# Fitting a nanobody to a BRICHOS domain

How does a binder grip a surface that mixes oily and polar chemistry? This site, on a BRICHOS domain-containing protein from the frog Eleutherodactylus coqui, sets tyrosines and valines beside asparagines and threonine. Covering the nonpolar parts can bury polar groups, which then need partners to replace water.

Target sequence: MLLLGLFALFVNPLFADEAFQFVGQGYNGEREYHTVNINEQVKVVVLNVYSGAQSANAVFDYSQNIVAYQMPYKGICVLAHMDIATFPGLGRINEWIHTKREQKKDLEELHKHYFVTNQQVNDIAMYGNAVESLCWGIPTYWAREYNTPREELGAEGCAGIHLFCLRIGLCAGFHL

Starting nanobody: EVQLVESGGGLVQAGGSLRLSCVASGIPLSVLTKAWYRQPPGNERDWVATIFDDDAKYADSVKGRFTVSRDNAKNTLYLQMNSLEPEDTATYYCWDSQRIIWGQGTLVTVSS

Here is the predicted structure of the unmutated complex.
Amino acid sequence: MLLLGLFALFVNPLFADEAFQFVGQGYNGEREYHTVNINEQVKVVVLNVYSGAQSANAVFDYSQNIVAYQMPYKGICVLAHMDIATFPGLGRINEWIHTKREQKKDLEELHKHYFVTNQQVNDIAMYGNAVESLCWGIPTYWAREYNTPREELGAEGCAGIHLFCLRIGLCAGFHL
Amino acid sequence: EVQLVESGGGLVQAGGSLRLSCVASGIPLSVLTKAWYRQPPGNERDWVATIFDDDAKYADSVKGRFTVSRDNAKNTLYLQMNSLEPEDTATYYCWDSQRIIWGQGTLVTVSS
């Protein structure tokens, strides 16, 4: 009788099985498929957009204040530090999910602009399990958020990602 | 616990065909966004194909030659590779984007 105690089993999955999903319109009118999966225990959000060449996967790690963007067509991952003052917190992500489910209004999109540097990330494991898994075996570069026009940064190429309620611009001094 | 296990790799001559399988365990395949990646020897991982619901997209280098499909009853994702070329030589990985989980990989070698 005392051999097994199932009452001590706490079911806290690392990620919720019920990711939030919706279909949006892409740049050329193509359908975009979006998913958002939140693990509140470790403060990680996984975001995915399936949009052909502009497909992307992202991790927002709020415990380390790190953002990672993985772009399959470009073959790279990009890491950036969160700007706590302007980057949407977990509460805001949840509010966006609620509003999208009700479909009562179009949400204003938040724009984030990054310059991708040539500085490679040497030890991806330092930035948590989710970032490490997202970028495993993929060339990974540091990026810095900026507010100035890209012309002043010497950018040679830019890529855009529509990721949930975010419009992410990534520019580099090399071809993305 | 969620796991992805690839199989079906091997040696094949150029112009040949091969079908890779990826068996998911611990979660129904139908709730995953599934992709295939490949890593050529000494190189970085490249995206190959993604399937979401019944919509599939392919890298330009494999378009028209590769087909991704799934069998939800067997909890298995497939990659049918036709008209294989030596540059298709790579370790092929199954990937779930929602949980960011990779399989262990299966090696495909295409000889001239």
């Amino acid at each position: 009788m005392l051999l097994l105690g199932l009452f001590a089993l706490f079911v806290n999955p690392l990620f919720a099985d019920e990711a939030f999903q919706f279909v949006g319109q892409g740049y050329n009118g193509e359908r975009e498929y979006h998913t958002v999966n939140i693990n509140e225990q470790v403060k990680v959000v996984v975001l995915n957009v399936y949009s052909g060449a502009q497909s992307a996967n992202a991790v927002f790690d709020y415990s380390q204040n790190i953002v990672a963007y993985q772009m399959p067509y470009k073959g790279i991952c990009v890491l950036a530090h969160m700007d706590i003052a302007t980057f949407p917190g977990l509460g805001r992500i949840n509010e966006w999910i609620h509003t999208k489910r009700e479909q009562k209004k179009d949400l204003e999109e938040l724009h984030k602009h990054y310059f991708v540097t040539n500085q490679q990330v040497n030890d991806i494991a330092m930035y948590g399990n989710a970032v490490e898994s997202l970028c495993w075996g993929i060339p990974t570069y540091w990026a810095r958020e900026y507010n100035t026009p890209r012309e002043e940064l010497g950018a040679e190429g830019c890529a855009g990602i529509h990721l949930f309620c975010l419009r992410i611009g990534l520019c580099a001094g090399f071809h993305l | 616990e969620v796991q992805l296990v690839e199989s079906g790799g091997g040696l094949v001559q150029a112009g040949g065909s091969l079908r890779l399988s990826c068996v998911a365990s611990g979660i129904p395949l139908s709730v995953l966004t599934k992709a295939w990646y490949r890593q050529p020897p000494g190189n970085e991982r490249d995206w190959v194909a993604t399937i979401f619901d019944d919509d599939a997209k392919y890298a330009d280098s494999v378009k028209g030659r590769f087909t991704v499909s799934r069998d939800n009853a067997k909890n298995t994702l497939y990659l049918q590779m036709n008209s294989l070329e030596p540059e298709d030589t790579a370790t092929y990985y199954c990937w779930d984007s929602q949980r960011i989980i990779w399989g262990q990989g299966t090696l495909v070698t295409v000889s001239s």

All structures and binding outcomes here are computed, not measured in the lab. Numbering is sequential along each chain. Each variant is built on the parent, the best design so far.

## Threonine 50 to isoleucine, aspartate 55 to threonine, serine 97 to threonine

The binder's Thr50 and Asp55, in the CDR2 loop, rest against target Tyr50, while the Ser97 backbone in CDR3 hydrogen-bonds to target Asn48. Do these substitutions improve, impair or maintain binding?

Prediction: They likely impair it greatly. No reliable bound arrangement emerges, and no single substitution can be blamed.

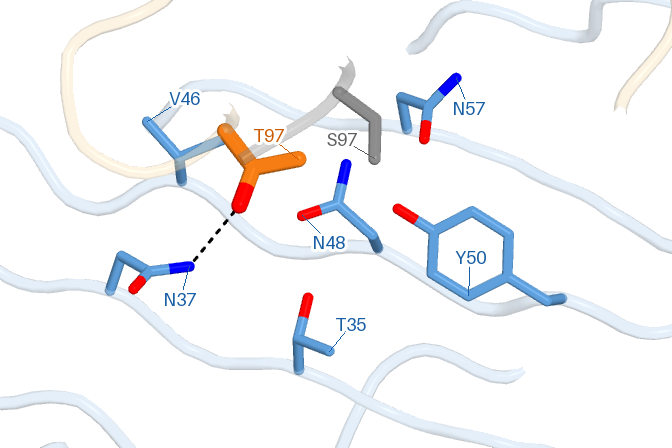
Serine 97 to threonine near target Asn48 and Tyr50, with the old side chain gray, the new one orange and target residues blue. Here and below, any dashes link polar atoms that lie close in one sampled model; only those that persist from model to model count as bonds in the text.

## Aspartate 55 to leucine

Binder Asp55 lies against target Tyr50. What would you expect leucine to do to binding?

Prediction: Probably weaken it sharply. The nanobody has no convincing placement, suggesting that a nearby aromatic ring is not reason enough to add a hydrophobic side chain.

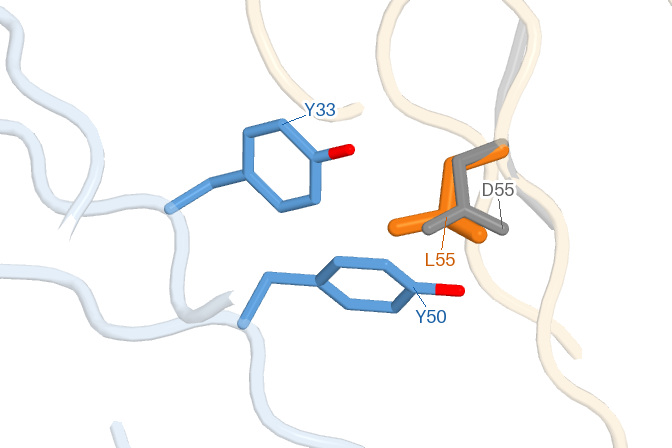
Aspartate 55 to leucine, overlaid on the parent's pose beside target Tyr33 and Tyr50.

## Glutamine 98 to methionine

In CDR3, Gln98 makes a backbone hydrogen bond to target Asn37. Is the methionine variant better, worse or the same as the parent?

Prediction: Much worse. The modelled complex becomes uncertain. Methionine keeps the backbone, so the side-chain amide may be what is missed.

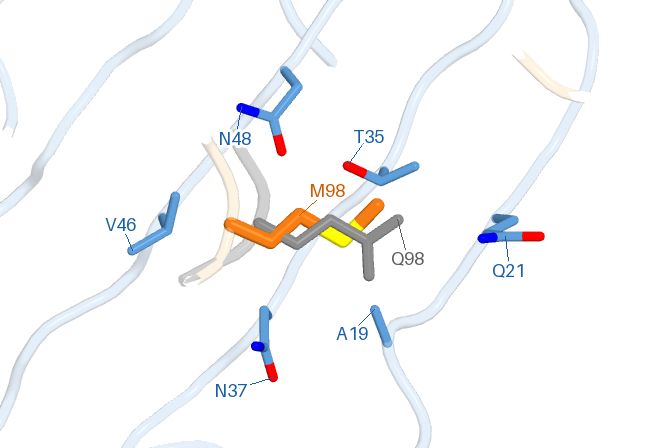
Glutamine 98 to methionine, overlaid on the parent's pose near target Thr35, Asn37 and Asn48.

## Aspartate 55 to serine

Serine offers a smaller polar group where binder Asp55 meets target Tyr50. Does it improve, impair or maintain binding?

Prediction: It likely impairs it severely. No dependable pose is found, so polarity alone seems insufficient here.

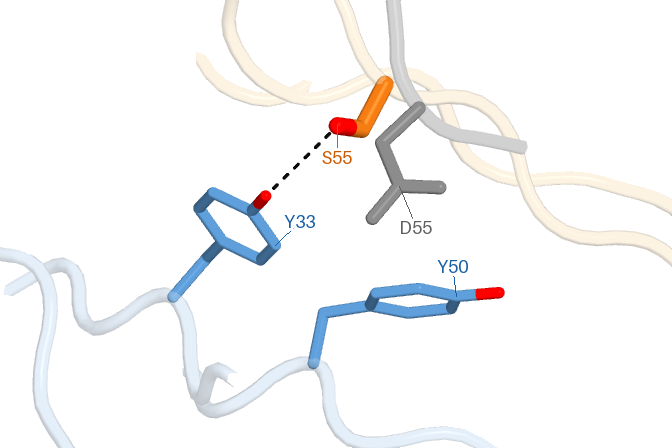
Aspartate 55 to serine beside target Tyr33 and Tyr50.

## Threonine 33 to aspartate, lysine 57 to leucine, glutamine 98 to asparagine

In CDR1, Thr33 grazes target Thr35. Lys57 in CDR2 leans on target Tyr50 and makes a backbone hydrogen bond to it, while Gln98 bonds to target Asn37. What should these substitutions do to binding?

Prediction: Probably strengthen it greatly, making this the new parent. Asn98 hydrogen-bonds to target Asn37 and Asn48, Leu57 meets target Gly52, and Asp33 makes only light contact. Elsewhere, binder Asp60 and Ile100 gain hydrogen bonds to target Tyr73 and Ser133, respectively. The shorter amide may suit the polar strands, though the three effects cannot be separated.

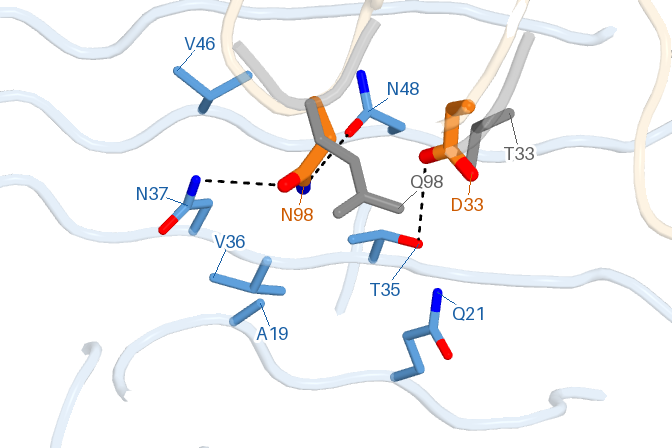
Glutamine 98 to asparagine and threonine 33 to aspartate near target Thr35, Asn37 and Asn48.

## Isoleucine 100 to leucine

Ile100 in CDR3 sits against target Val46, Val59, Ala130 and Ser133. Is leucine better, worse or the same for binding?

Prediction: Better, and it is carried forward. Leu100 keeps the valine and alanine contacts and the backbone bond to Ser133, and now reaches target Leu134. Branching farther from the backbone probably fits this hydrophobic patch more closely.

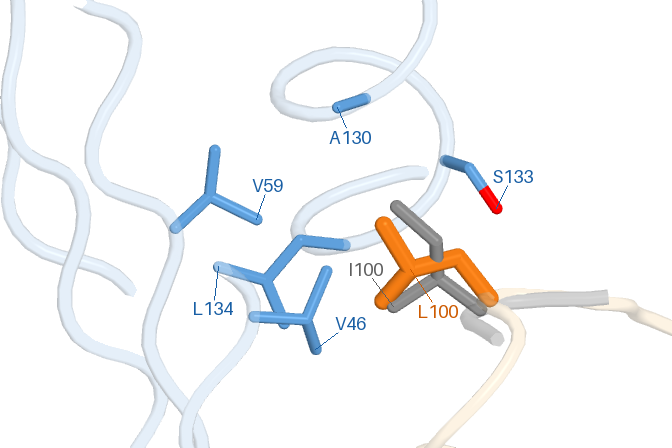
Isoleucine 100 to leucine among target Val46, Val59, Ala130, Ser133 and Leu134.

## Leucine 32 to methionine, aspartate 33 to arginine, aspartate 55 to serine

Binder Leu32 has no lasting target contact, Asp33 brushes target Thr35 and Asn48, and Asp55 now hydrogen-bonds to target Tyr50. Does this trio improve, impair or maintain binding?

Prediction: It likely impairs it greatly. The nanobody shifts, and Arg33 bonds to target Asn37 and Asn48, while Met32 and Ser55 hold no steady contact. New hydrogen bonds need not mean a better interface.

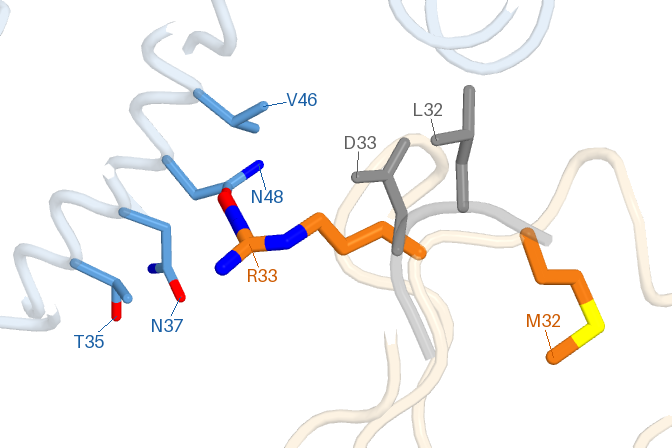
Aspartate 33 to arginine and leucine 32 to methionine near target Asn37 and Asn48, with the parent overlaid on the new pose.

## Aspartate 55 to phenylalanine, leucine 57 to isoleucine, arginine 99 to valine

Binder Asp55 bonds to target Tyr50, Leu57 rests on target Gly52, and Arg99 in CDR3 skims target Asn37. How would you expect binding to respond?

Prediction: It probably weakens sharply. The pose moves and binder Asp33 picks up Tyr50, but Phe55 finds no stable partner, and Ile57 and Val99 scarcely reach the target. Losing Asp55 may contribute, as in earlier variants.

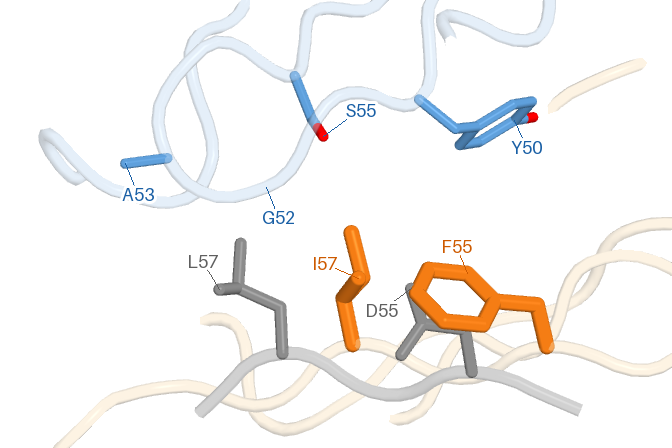
Leucine 57 to isoleucine and aspartate 55 to phenylalanine near target Tyr50, Gly52 and Ser55.

## Aspartate 55 to asparagine

Binder Asp55 touches and hydrogen-bonds to target Tyr50. Is its neutral counterpart better, worse or the same?

Prediction: Better, and this becomes the parent. Asn55 has no steady target contact, and Leu57 leaves target Gly52. However, binder Asp33 and Ser97 now engage Tyr50, and binder Asp53 meets target Tyr33. Asparagine may preserve a loop shape that leucine and serine could not in the starting design, while letting other residues settle closer.

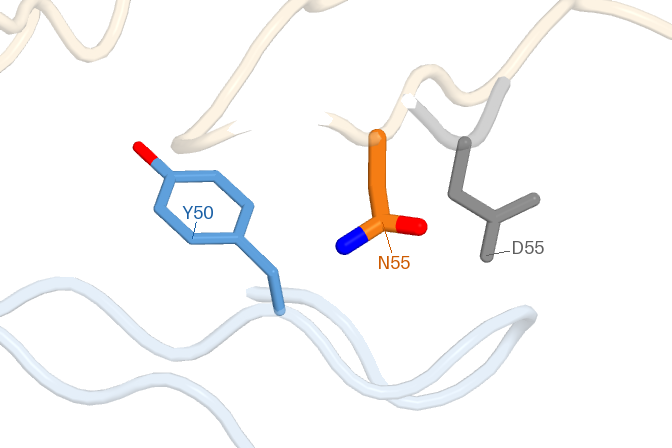
Aspartate 55 to asparagine near target Tyr50.

## Phenylalanine 52 to leucine

Phe52 in CDR2 presses against target Tyr33 and Tyr50. Does leucine improve, impair or maintain binding?

Prediction: It likely impairs it severely. Leu52 still touches both tyrosines, but binder Asp53 loses Tyr33. A broad, flat ring probably complements them better than a branched chain.

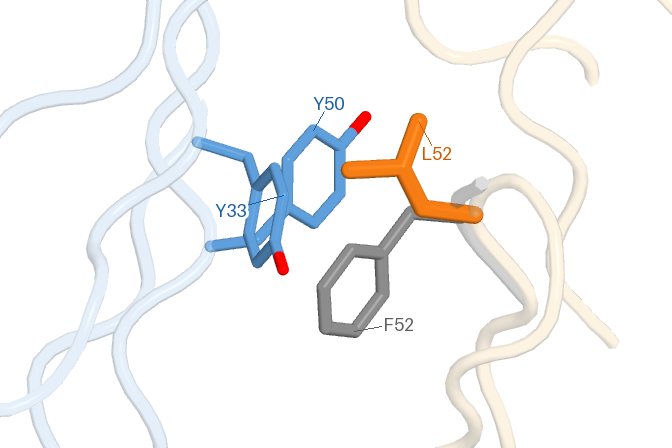
Phenylalanine 52 to leucine beside target Tyr33 and Tyr50.

## Valine 31 to threonine, aspartate 33 to glutamate, phenylalanine 52 to glycine

Val31 in CDR1 has no regular target partner. Binder Asp33 bonds to target Thr35 and touches Tyr50, while Phe52 contacts target Tyr33 and Tyr50. What should these substitutions do to binding?

Prediction: Probably weaken it greatly. Thr31 grazes target Gln21, and Glu33 and Asn55 contact Tyr50, which Gly52 hardly reaches. Binder Ser97 and Asn98 lose their bonds to Tyr50 and Thr35. Removing the ring and lengthening the acid could both contribute.

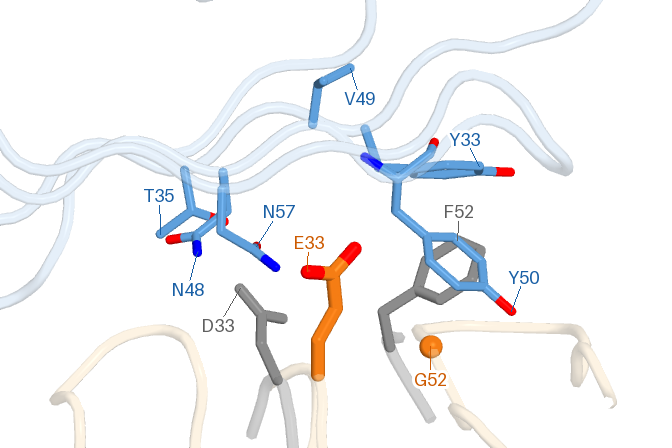
Aspartate 33 to glutamate and phenylalanine 52 to glycine near target Tyr33, Thr35 and Tyr50.

## Valine 31 to threonine

Binder Val31 makes no consistent target contact. Is threonine alone better, worse or the same?

Prediction: About the same, so the parent stays. Thr31 touches target Glu18, and Arg99 settles against target Asp17, but these peripheral contacts seem to add little.

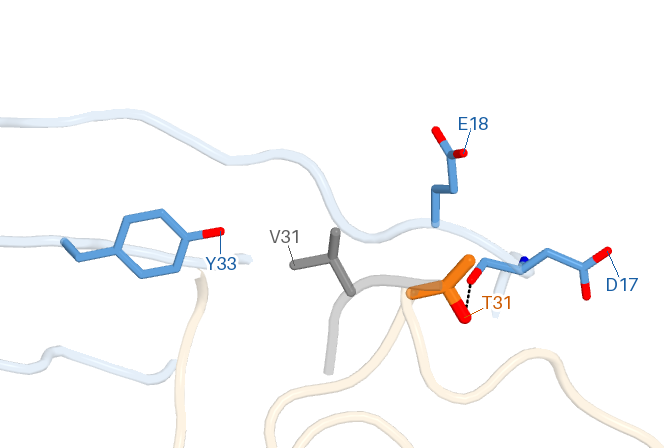
Valine 31 to threonine near target Asp17, Glu18 and Tyr33.

## Arginine 99 to histidine

Binder Arg99 now brushes target Asp17. Does histidine improve, impair or maintain binding?

Prediction: It likely maintains it, and arginine is retained. His99 lies against target Phe15 and Asp17 and bonds to the Ala16 backbone. This stretch may be too mobile to reward extra contact.

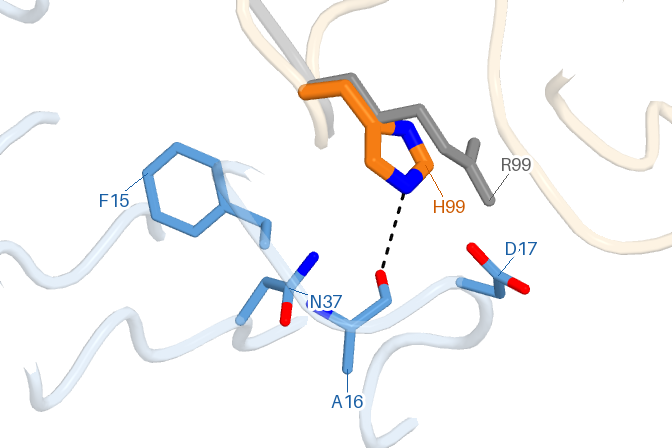
Arginine 99 to histidine beside target Phe15, Ala16 and Asp17.

## Isoleucine 101 to glutamate

Ile101 in CDR3 lightly touches target Ser133. What would you expect glutamate to do to binding?

Prediction: Probably weaken it sharply. No reliable complex emerges, which so faint a contact does not explain. The new charge might disturb CDR3.

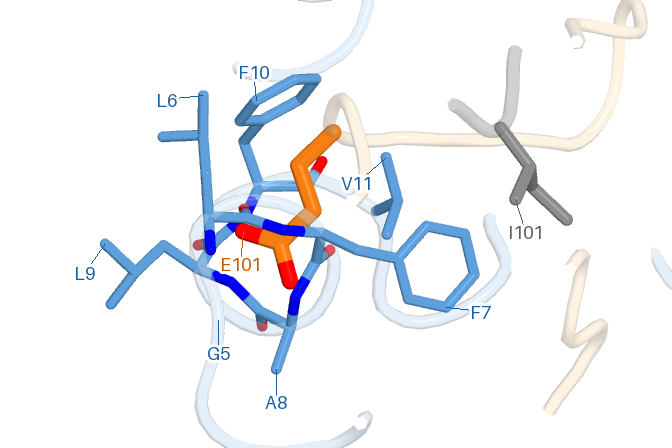
Isoleucine 101 to glutamate, overlaid on the parent's pose, with target Gly5 through Val11.

## Aspartate 33 to glutamate

Binder Asp33 bonds to target Thr35 and rests against Tyr50. Is glutamate alone better, worse or the same?

Prediction: Much worse. Glu33 only skims target Asn48 and Asn57. Binder Asn55 and Leu57 gain contacts, but Thr50 and Ser97 lose target Tyr50, and Asp53 loses target Tyr33. With charge unchanged, the extra length is the likely problem.

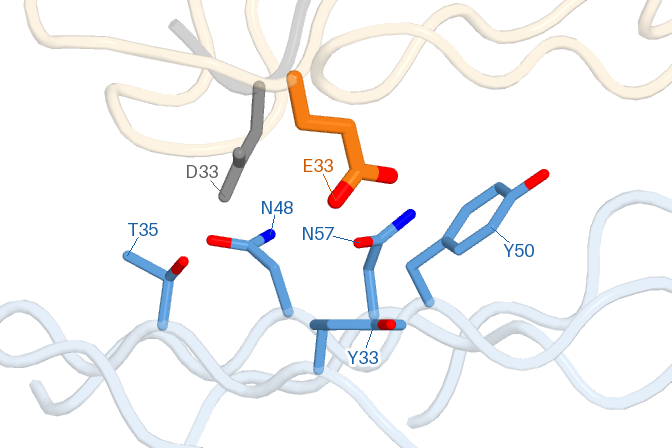
Aspartate 33 to glutamate near target Thr35, Asn48, Tyr50 and Asn57.

## What this target wants

The best design is the aspartate 55 to asparagine variant, which inherits Asp33, Leu57, Asn98 and Leu100. Its interface is confidently modelled, and its predicted binding is far better than the starting nanobody's.

Final sequence: EVQLVESGGGLVQAGGSLRLSCVASGIPLSVLDKAWYRQPPGNERDWVATIFDDNALYADSVKGRFTVSRDNAKNTLYLQMNSLEPEDTATYYCWDSNRLIWGQGTLVTVSS

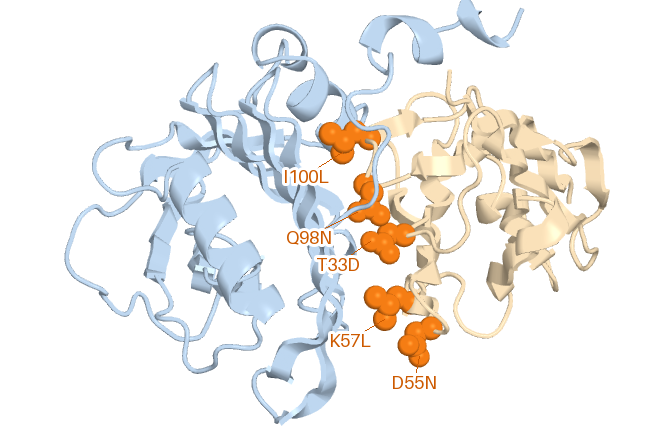
The final complex, with the target pale blue, the binder pale orange and substituted side chains as orange spheres.

The predictions favor an aromatic ring at binder position 52 against target Tyr33 and Tyr50, and leucine at 100 on the patch around target Val46 and Val59. Short polar side chains at 33 and 98 hydrogen-bond to target Thr35, although Asn98 is never tested alone. Position 55 does best with asparagine, apparently indirectly.

Untested binder residues also carry the modelled interface. Tyr37 bonds to target Gln70, Trp47 covers target Pro72 and Tyr73, Trp95 meets target Asn57 and Leu134, and Arg45 and Trp102 lie against target Trp136.

The predictions argue against shrinking the binder's Phe52, lengthening Asp33, or placing leucine or serine at 55, methionine at 98 or glutamate at 101. Extra contacts around target Asp17 bring no clear predicted gain.